# Antibody Fv variants against a Nitrospiraceae nucleotidyltransferase domain protein

The starting design was an antibody Fv modelled against a polymerase beta nucleotidyltransferase domain-containing protein from Nitrospiraceae, where it sat across a loop and the neighbouring helices.

Target sequence: MGIARMQTNQVVGQNVLSLVEQKVRELARTILASESYVKIFVFGSQATGRSVTRSDIDLGIDVGHPIAPEDLAAIREALDGLPILQRVDVVDFSSVDETFKAVALQKIKNVYERQAA

Starting design: VH: EVQLVESGGGLVQPGGSLRLSCAASGFTFSLNEMNWVRQAPGKGLEWVGEIGGKLQGGTTHYAESVKGRFTISRDDSKNSLYLQMNSLKTEDTAVYYCARLNPIPKPNESEDAYKSPWGQGTTVTVSS VL: DIVMTQTPLSLSVTPGQPASISCKSSQSLLDYLEDLNLNWVLQKPGQSPQRLIYEASNRDSGVPDRFSGSGSGTDFTLKISRVEAEDVGVYYCMQALEGYTFGQGTKLEIK

Here is the predicted structure of the unmutated complex.
């Protein structure tokens, strides 16, 4: 067990996933504010047969084009700053091949979505 | 046909080194995590370690009992997995298997692509 | 580290009768996609291990439907509705949430 006061996957108040989701919504409105299309989701790297561990959180981000390296680094740094023991691995879905994308998208948990009219 | 074939086992003295190989075929090796699992004589299965696929950057993790002594590597151009074992101890005596431990089948078929194969094993004996 | 505990460690069953194997984990195996990261593996005498069940309840291709898995959180069960001679071997549960950890194994014999 990582942080002694937190329960795995379940919580009174906040849990690990809730903290990540809250930060993701903040980052979507700040670092990604200029993007007209944003989709952020949890995906299962075990579902692809490529994950090293399923207790980590794998976040996919799709803004319809490659995310600027400095923005992606800032997103990663912000998520690394959360008071959790789990790693949050961020994947830019515009920068992965179509085979990875097709498999990973078969089971996701949507966290944030923005679409301009 | 999905296959994993281990080789390189043998007799070695304590403190010695040995390198195991695993030849893979019948699936997209480079995209899959691979594992080593061992079984001491008359004992159960013990996970040794893993190496991620291309999209995970080939990251490795090890059981505490082998950390610092064993190194897992892969050569995707040869569809091959390796286990370098250094500073061997008598308790490392076991049959060593390579395996895909946890591929999850997908609705998009190709059942062979998501099979969970194990090799036949190769025997390592550490004895003076 | 996640500890996996199997009971019983040995089971002798009359052909045609049911068998049940329990596996308990020291922490929940539920992931953030709500999947249970528990597999069942069988090693028949003289053979390499083979996976039977993934994600607690899904049979691999070719596994007879007399095998079923169930469970939640930390408690898991493998059931064989009617044991056949070909089912002899050692059954392991394996957590797949943080690395991999096998249970001690349950040896199934025909009496």
């Amino acid at each position: 067990m990582g942080i002694a006061r937190m329960q795995t996957n379940q919580v009174v108040g906040q849990n690990v996933l809730s903290l990540v989701e809250q930060k993701v919504r903040e980052l979507a409105r700040t670092i990604l504010a200029s993007e007209s299309y944003v989709k952020i989701f949890v995906f299962g790297s075990q579902a692809t047969g490529r994950s090293v561990t399923r207790s980590d959180i794998d976040l996919g981000i799709d803004v319809g084009h490659p995310i600027a390296p400095e923005d992606l680094a800032a997103i990663r740094e912000a998520l690394d700053g959360l008071p959790i023991l789990q790693r949050v691995d961020v994947v830019d879905f515009s920068s992965v091949d179509e085979t990875f994308k097709a498999v990973a998208l078969q089971k996701i948990k949507n966290v944030y979505e923005r679409q301009a009219a | 046909e999905v296959q994993l074939v281990e080789s390189g086992g043998g007799l070695v003295q304590p403190g010695g080194s040995l390198r195991l190989s695993c030849a893979a075929s019948g699936f997209t090796f480079s995209l899959n995590e691979m594992n080593w699992v061992r079984q001491a004589p008359g004992k159960g299965l013990e996970w040794v370690g893993e190496i991620g696929g291309k999209l995970q950057g080939g990251t490795t993790h090890y059981a505490e009992s082998v950390k610092g002594r064993f190194t897992i590597s892969r050569d995707d151009s040869k569809n091959s997995l390796y286990l370098q074992m250094n500073s061997l101890k008598t308790e490392d005596t076991a049959v060593y298997y390579c395996a895909r431990l946890n591929p999850i089948p997908k609705p998009n078929e190709s059942e062979d692509a998501y099979k969970s194969p194990w090799g036949q094993g190769t025997t390592v004996t550490v004895s003076s | 580290d996640i500890v996996m505990t199997q009971t019983p460690l040995s089971l002798s069953v009359t052909p045609g009768q049911p068998a049940s194997i329990s596996c308990k984990s020291s922490q929940s195996l539920l992931d953030y996609l709500e999947d249970l990261n528990l597999n069942w593996v069988l090693q028949k005498p003289g053979q390499s291990p083979q996976r039977l069940i993934y994600e607690a309840s899904n049979r691999d291709s070719g596994v007879p439907d007399r095998f079923s898995g169930s469970g939640s959180g930390t408690d898991f069960t493998l059931k064989i509705s009617r044991v056949e001679a070909e089912d002899v071997g050692v059954y392991y549960c394996m957590q797949a949430l943080e690395g991999y950890t096998f249970g001690q194994g349950t040896k199934l014999e025909i009496k």

Binder residues are marked HC (heavy chain) or LC (light chain), and unmarked residues are the target's. Numbering is sequential along each chain. All structures and binding outcomes here were predicted by computer, not measured.

Target Arg54 formed salt bridges with LC Asp31, LC Asp35 and LC Glu55, and hydrogen bonds with LC Asn37 and the LC Leu97 backbone. LC Tyr32 and LC Leu33 lay against largely hydrophobic target residues, while the heavy chain touched Gln46, Val52, Phe100 and Gln106. Each design was made from, and compared with, the best so far, called the reference.

## 1. LC p.Asn37Phe

LC Asn37, in CDR-L1, lay against Arg54 and hydrogen-bonded to it. The change was predicted to be tolerated, and the reference stayed. Phenylalanine kept the contact without the hydrogen bond. Arg54 lost LC Asp31 as a partner but gained HC Glu33 and LC Tyr100, so the exchanges may have balanced.

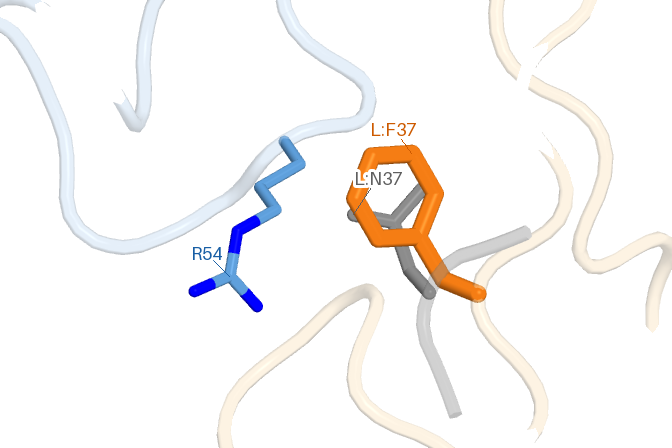
LC p.Asn37Phe is shown with the old side chain in gray, the new one in orange and target Arg54 in blue. Each close-up shows one of several predicted models, with close polar atoms joined by dashes; a bond that most other predictions lack is treated as absent in the text.

## 2. HC p.Leu31Asp/p.Leu55Phe

HC Leu31, in CDR-H1, had no lasting target contact, and HC Leu55, in CDR-H2, rested on Phe100. Predicted binding was about the same, and neither change was kept. The aspartate found no partner, and the phenylalanine reached Thr99 as well as Phe100. That extra contact apparently offered little.

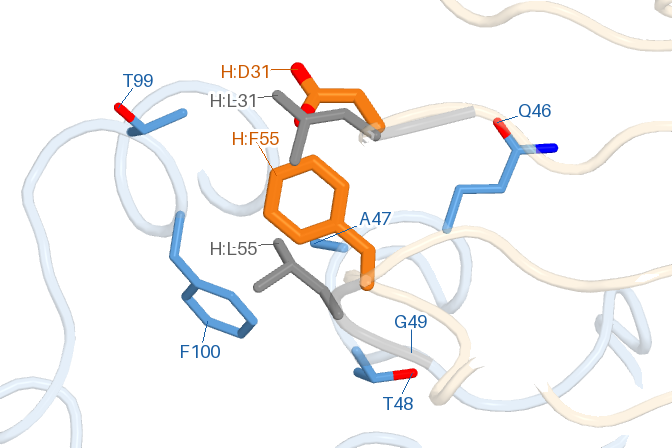
HC p.Leu31Asp/p.Leu55Phe is shown with target Thr48, Thr99 and Phe100, the old binder overlaid on the new pose.

## 3. HC p.Leu55Tyr/p.Asn102Ile

HC Leu55 touched Phe100, while HC Asn102, in CDR-H3, only grazed Gln46 and Arg54. The predicted effect was positive, and this design became the reference. Tyrosine contacted Thr48, Asp97, Thr99 and Phe100, hydrogen-bonding to Asp97 and the Phe100 backbone, while isoleucine settled against Arg54. The hydroxyl that phenylalanine lacked may have helped, although the two changes were not separated.

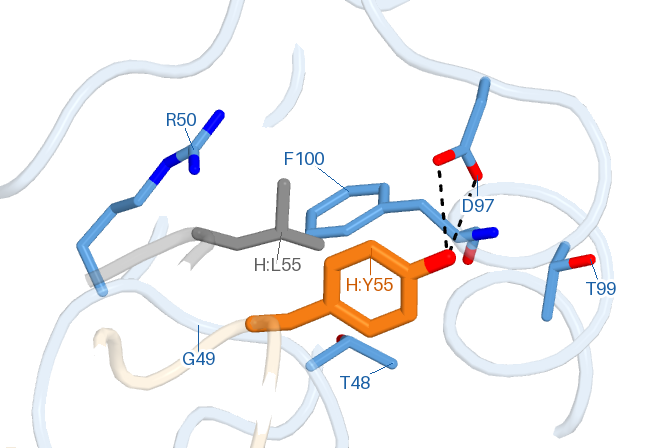
HC p.Leu55Tyr is shown among target Thr48, Asp97, Thr99 and Phe100.

## 4. HC p.Lys106Ile

In the reference, HC Lys106 of CDR-H3 merely brushed Thr99. The change was predicted to be advantageous and was carried forward. Isoleucine only skimmed Thr99 and Val103, but nearby HC Ile104 now met Val103, HC Gln56 met Arg50, and HC Glu33 paired with Arg54. The benefit was probably indirect, perhaps through a better-seated loop.

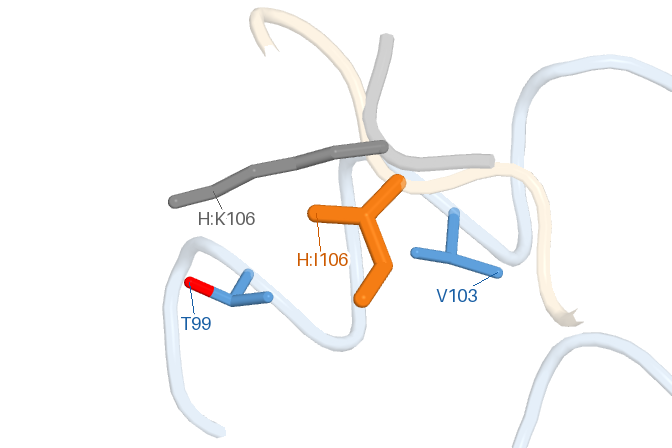
HC p.Lys106Ile is shown beside target Thr99 and Val103.

## 5. HC p.Tyr55Trp / LC p.Leu97Glu

HC Tyr55 hydrogen-bonded to Asp97 and Phe100, and LC Leu97, in CDR-L3, held Arg54 and Ser55 through packing and backbone hydrogen bonds. The predicted effect was neutral, leaving the reference in place. Tryptophan kept the Asp97 bond and covered Ala47, Thr99, Phe100 and Val103, whereas glutamate made no persistent contact. A gain at one site could have masked a loss at the other.

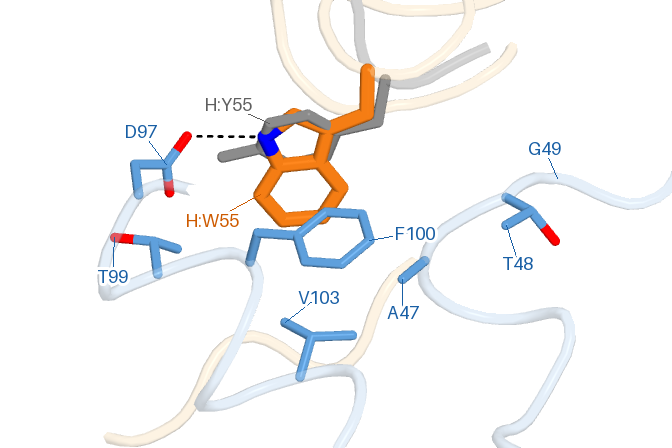
HC p.Tyr55Trp is shown with target Ala47, Asp97, Thr99, Phe100 and Val103.

## 6. HC p.Pro107Ser / LC p.Leu33Asp

HC Pro107, in CDR-H3, rested on Ala102, and LC Leu33, in CDR-L1, nestled among Val42, Phe43, Lys107, Ile108 and Lys109. The pair was predicted to be severely damaging and was dropped. The Fv could no longer be placed reliably on the target. Putting a charge into a largely hydrophobic site was a plausible cause, though losing the proline may also have mattered.

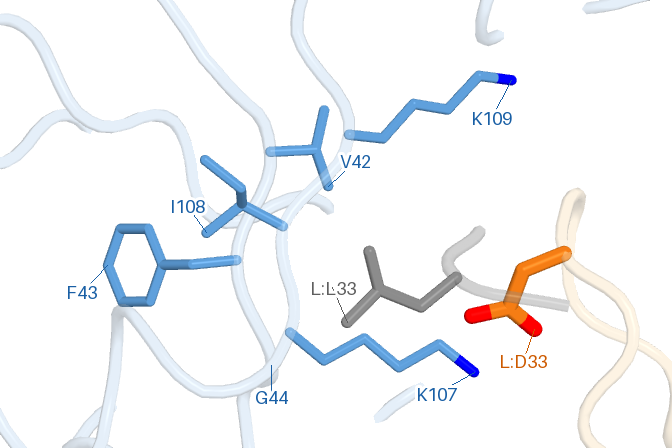
LC p.Leu33Asp is overlaid on the earlier pose beside target Val42, Phe43 and Ile108.

## 7. HC p.Ile102His/p.Pro105His

Within CDR-H3, HC Ile102 touched Gln46 and Arg54, and the HC Pro105 backbone hydrogen-bonded to Gln106. Predicted binding hardly moved, so the reference stood. HC His102 kept both contacts and added a hydrogen bond to Arg54. HC His105 preserved the Gln106 bond, presumably because it needed no particular side chain.

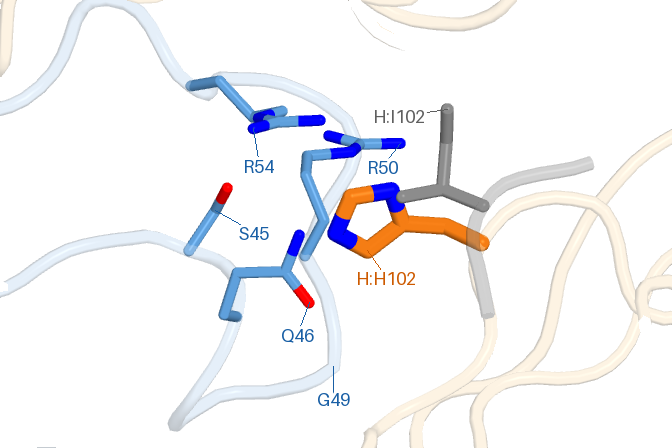
HC p.Ile102His is shown near target Gln46 and Arg54.

## 8. HC p.Leu31Gln / LC p.Ala96Trp

HC Leu31 grazed Thr99, and LC Ala96, in CDR-L3, hydrogen-bonded to Arg54 through its backbone. Predicted binding was weaker, and both changes were discarded. Glutamine still grazed Thr99, while tryptophan leaned on Arg54 without the backbone bond, and HC Glu33 lost its salt bridge. Crowding around Arg54 was a possible explanation, but the tryptophan was not tested alone.

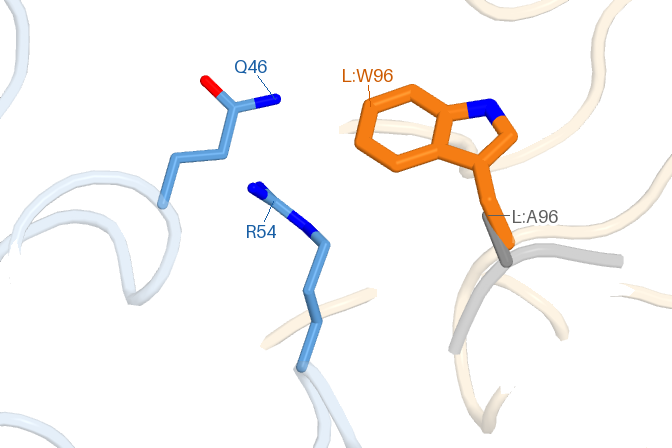
LC p.Ala96Trp is shown with target Gln46 and Arg54.

## 9. LC p.Tyr32Asp/p.Tyr100Thr

LC Tyr32, in CDR-L1, contacted Val16, Leu17, Ser55 and Ile57 and hydrogen-bonded to Gln86. LC Tyr100, in CDR-L3, hydrogen-bonded to Arg54. The predicted effect was strongly negative, and the reference was retained. Aspartate gave up the ring's contacts and sat near the like-charged Asp58, while threonine had no lasting contact. Lost packing, repulsion and lost hydrogen bonds could all have contributed.

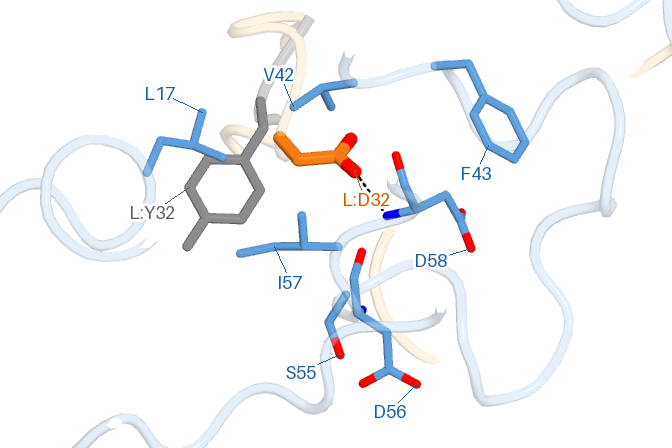
LC p.Tyr32Asp is shown among target Leu17, Ser55, Ile57 and Asp58.

## 10. HC p.Gln56Gly / LC p.Asn37Tyr

HC Gln56, in CDR-H2, lay against Gly49 and Arg50, while LC Asn37 now scarcely reached Arg54. Predicted binding was stronger, making this the new reference. Glycine formed a backbone-to-backbone hydrogen bond with Thr48, and tyrosine packed against Arg54. Glycine may have let its loop approach more closely. Aromatic rings also suit arginine, but phenylalanine had been neutral there in design 1, and neither change could take sole credit.

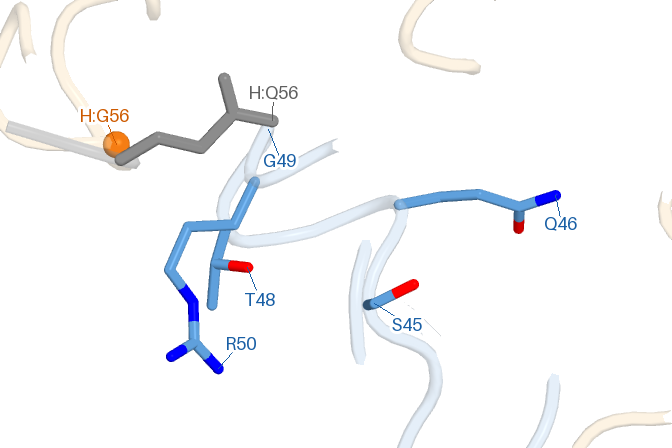
HC p.Gln56Gly is shown beside target Thr48, Gly49 and Arg50.

## 11. HC p.Pro105Thr/p.Pro107Lys

HC Pro105 contacted Gln46, Val103 and Gln106, and HC Pro107 covered Ala102 and Val103. The changes were predicted to be highly damaging and were not kept. Threonine only brushed Val103 and Gln106, and lysine lay against Gln106. The prolines probably shaped CDR-H3 against this helix, although design 7 suggested that HC Pro105 was replaceable.

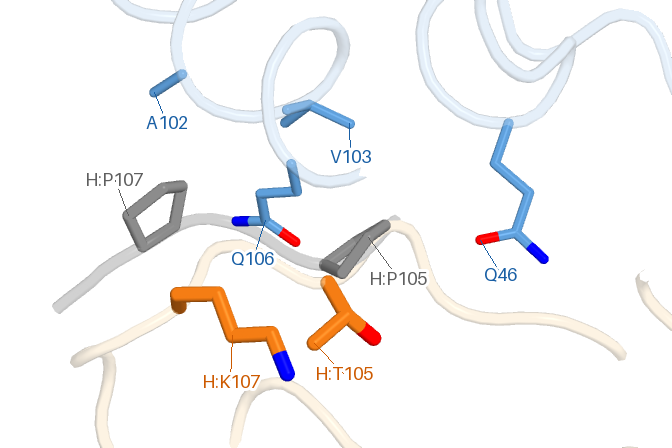
HC p.Pro105Thr/p.Pro107Lys is shown with target Gln46, Ala102, Val103 and Gln106.

## 12. HC p.Lys54Gln

HC Lys54, in CDR-H2, formed a salt bridge with Asp97. The change was predicted to be tolerated but did not displace the reference. Glutamine made only slight contact with Asp97, suggesting that the bridge contributed little.

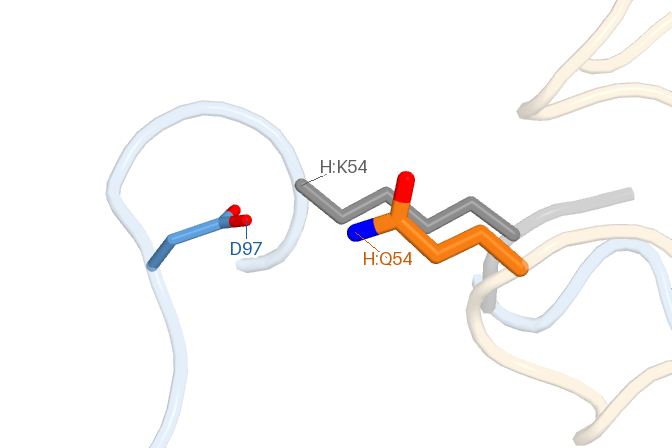
HC p.Lys54Gln is shown next to target Asp97.

## 13. HC p.Leu31Trp

HC Leu31 made only glancing contact with Thr99. Predicted binding was much weaker, and the change was dropped. No dependable binding arrangement emerged, and the old contact did not explain so large a loss. Since aspartate had been tolerated in design 2, tryptophan's bulk may have been the problem.

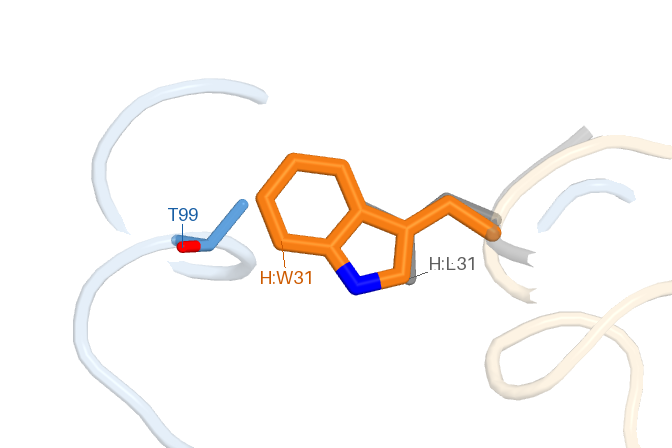
HC p.Leu31Trp is overlaid on the earlier pose near target Thr99.

## 14. HC p.Tyr55Leu/p.Ile102Asn

These changes restored two starting residues, replacing HC Tyr55, which contacted Thr48, Asp97 and Phe100, and HC Ile102, which touched Arg54. The predicted effect was sharply negative, so the reference remained. Leucine touched only Phe100 and made neither of tyrosine's hydrogen bonds, while asparagine still lay against Arg54. This hinted that the tyrosine mattered more, without isolating it.

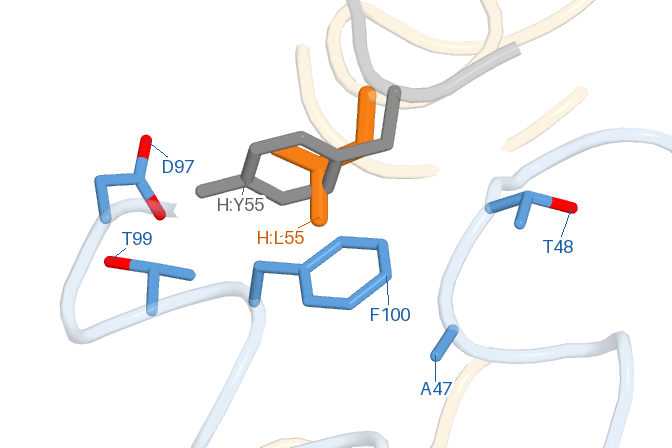
HC p.Tyr55Leu is shown with target Thr48, Asp97 and Phe100.

## 15. LC p.Ala96Glu

LC Ala96 held Arg54 by a backbone hydrogen bond. The change was predicted to be damaging and was left out. Glutamate replaced that bond with a salt bridge, while HC Glu33 lost its contacts with Ser51 and Arg54. As may have happened with tryptophan, a larger side chain seemed to disturb the arginine's existing partners.

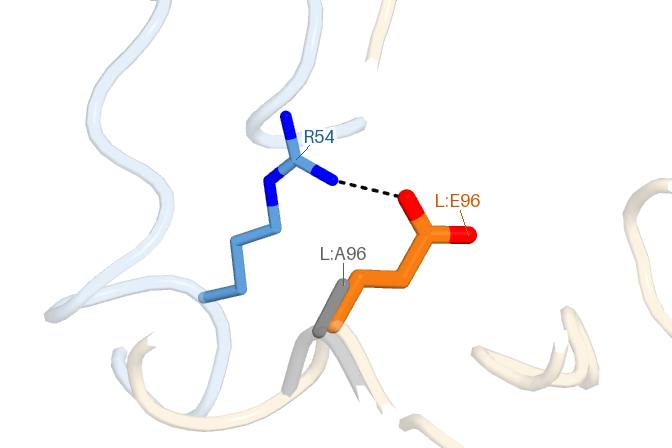
LC p.Ala96Glu is shown beside target Arg54.

## The best design and what the target favored

Design 10 was the best overall, carrying HC p.Leu55Tyr/p.Gln56Gly/p.Asn102Ile/p.Lys106Ile and LC p.Asn37Tyr. Its predicted binding was far stronger than the starting design's, with moderate confidence in the modelled interface.

Final design: VH: EVQLVESGGGLVQPGGSLRLSCAASGFTFSLNEMNWVRQAPGKGLEWVGEIGGKYGGGTTHYAESVKGRFTISRDDSKNSLYLQMNSLKTEDTAVYYCARLIPIPIPNESEDAYKSPWGQGTTVTVSS VL: DIVMTQTPLSLSVTPGQPASISCKSSQSLLDYLEDLYLNWVLQKPGQSPQRLIYEASNRDSGVPDRFSGSGSGTDFTLKISRVEAEDVGVYYCMQALEGYTFGQGTKLEIK

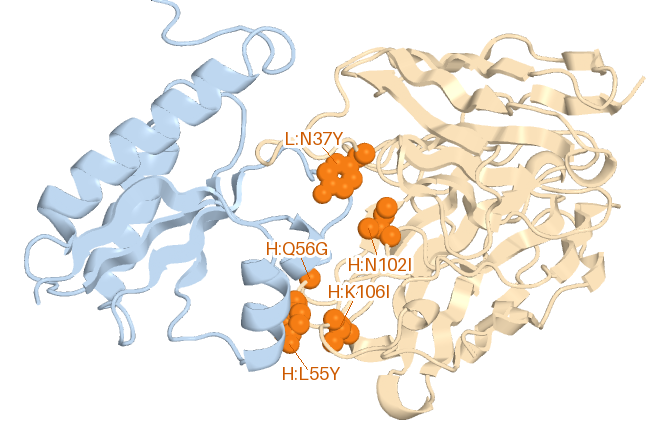
The whole final complex is shown with the target in pale blue, the binder in pale orange and side chains that differ from the start as orange spheres.

The predictions favored surrounding target Arg54 with varied partners: an acid at HC Glu33, packing from HC Ile102 and LC Tyr37, and hydrogen bonds from LC Tyr100 and the CDR-L3 backbone. In CDR-H2, they favored a hydrogen-bonding aromatic at HC position 55, facing Asp97 and Phe100, followed by glycine. They also favored a nonpolar CDR-H3 stretch near Ala102 and Val103, including HC Ile106 and HC Pro107, and large hydrophobic side chains at LC Tyr32 and LC Leu33. Many of these preferences rested on paired changes.

Single changes argued against tryptophan at HC position 31 and glutamate at LC position 96, where small alanine fared best. Paired changes argued against acids at LC positions 32 and 33, and against replacing HC Pro105 and HC Pro107 together.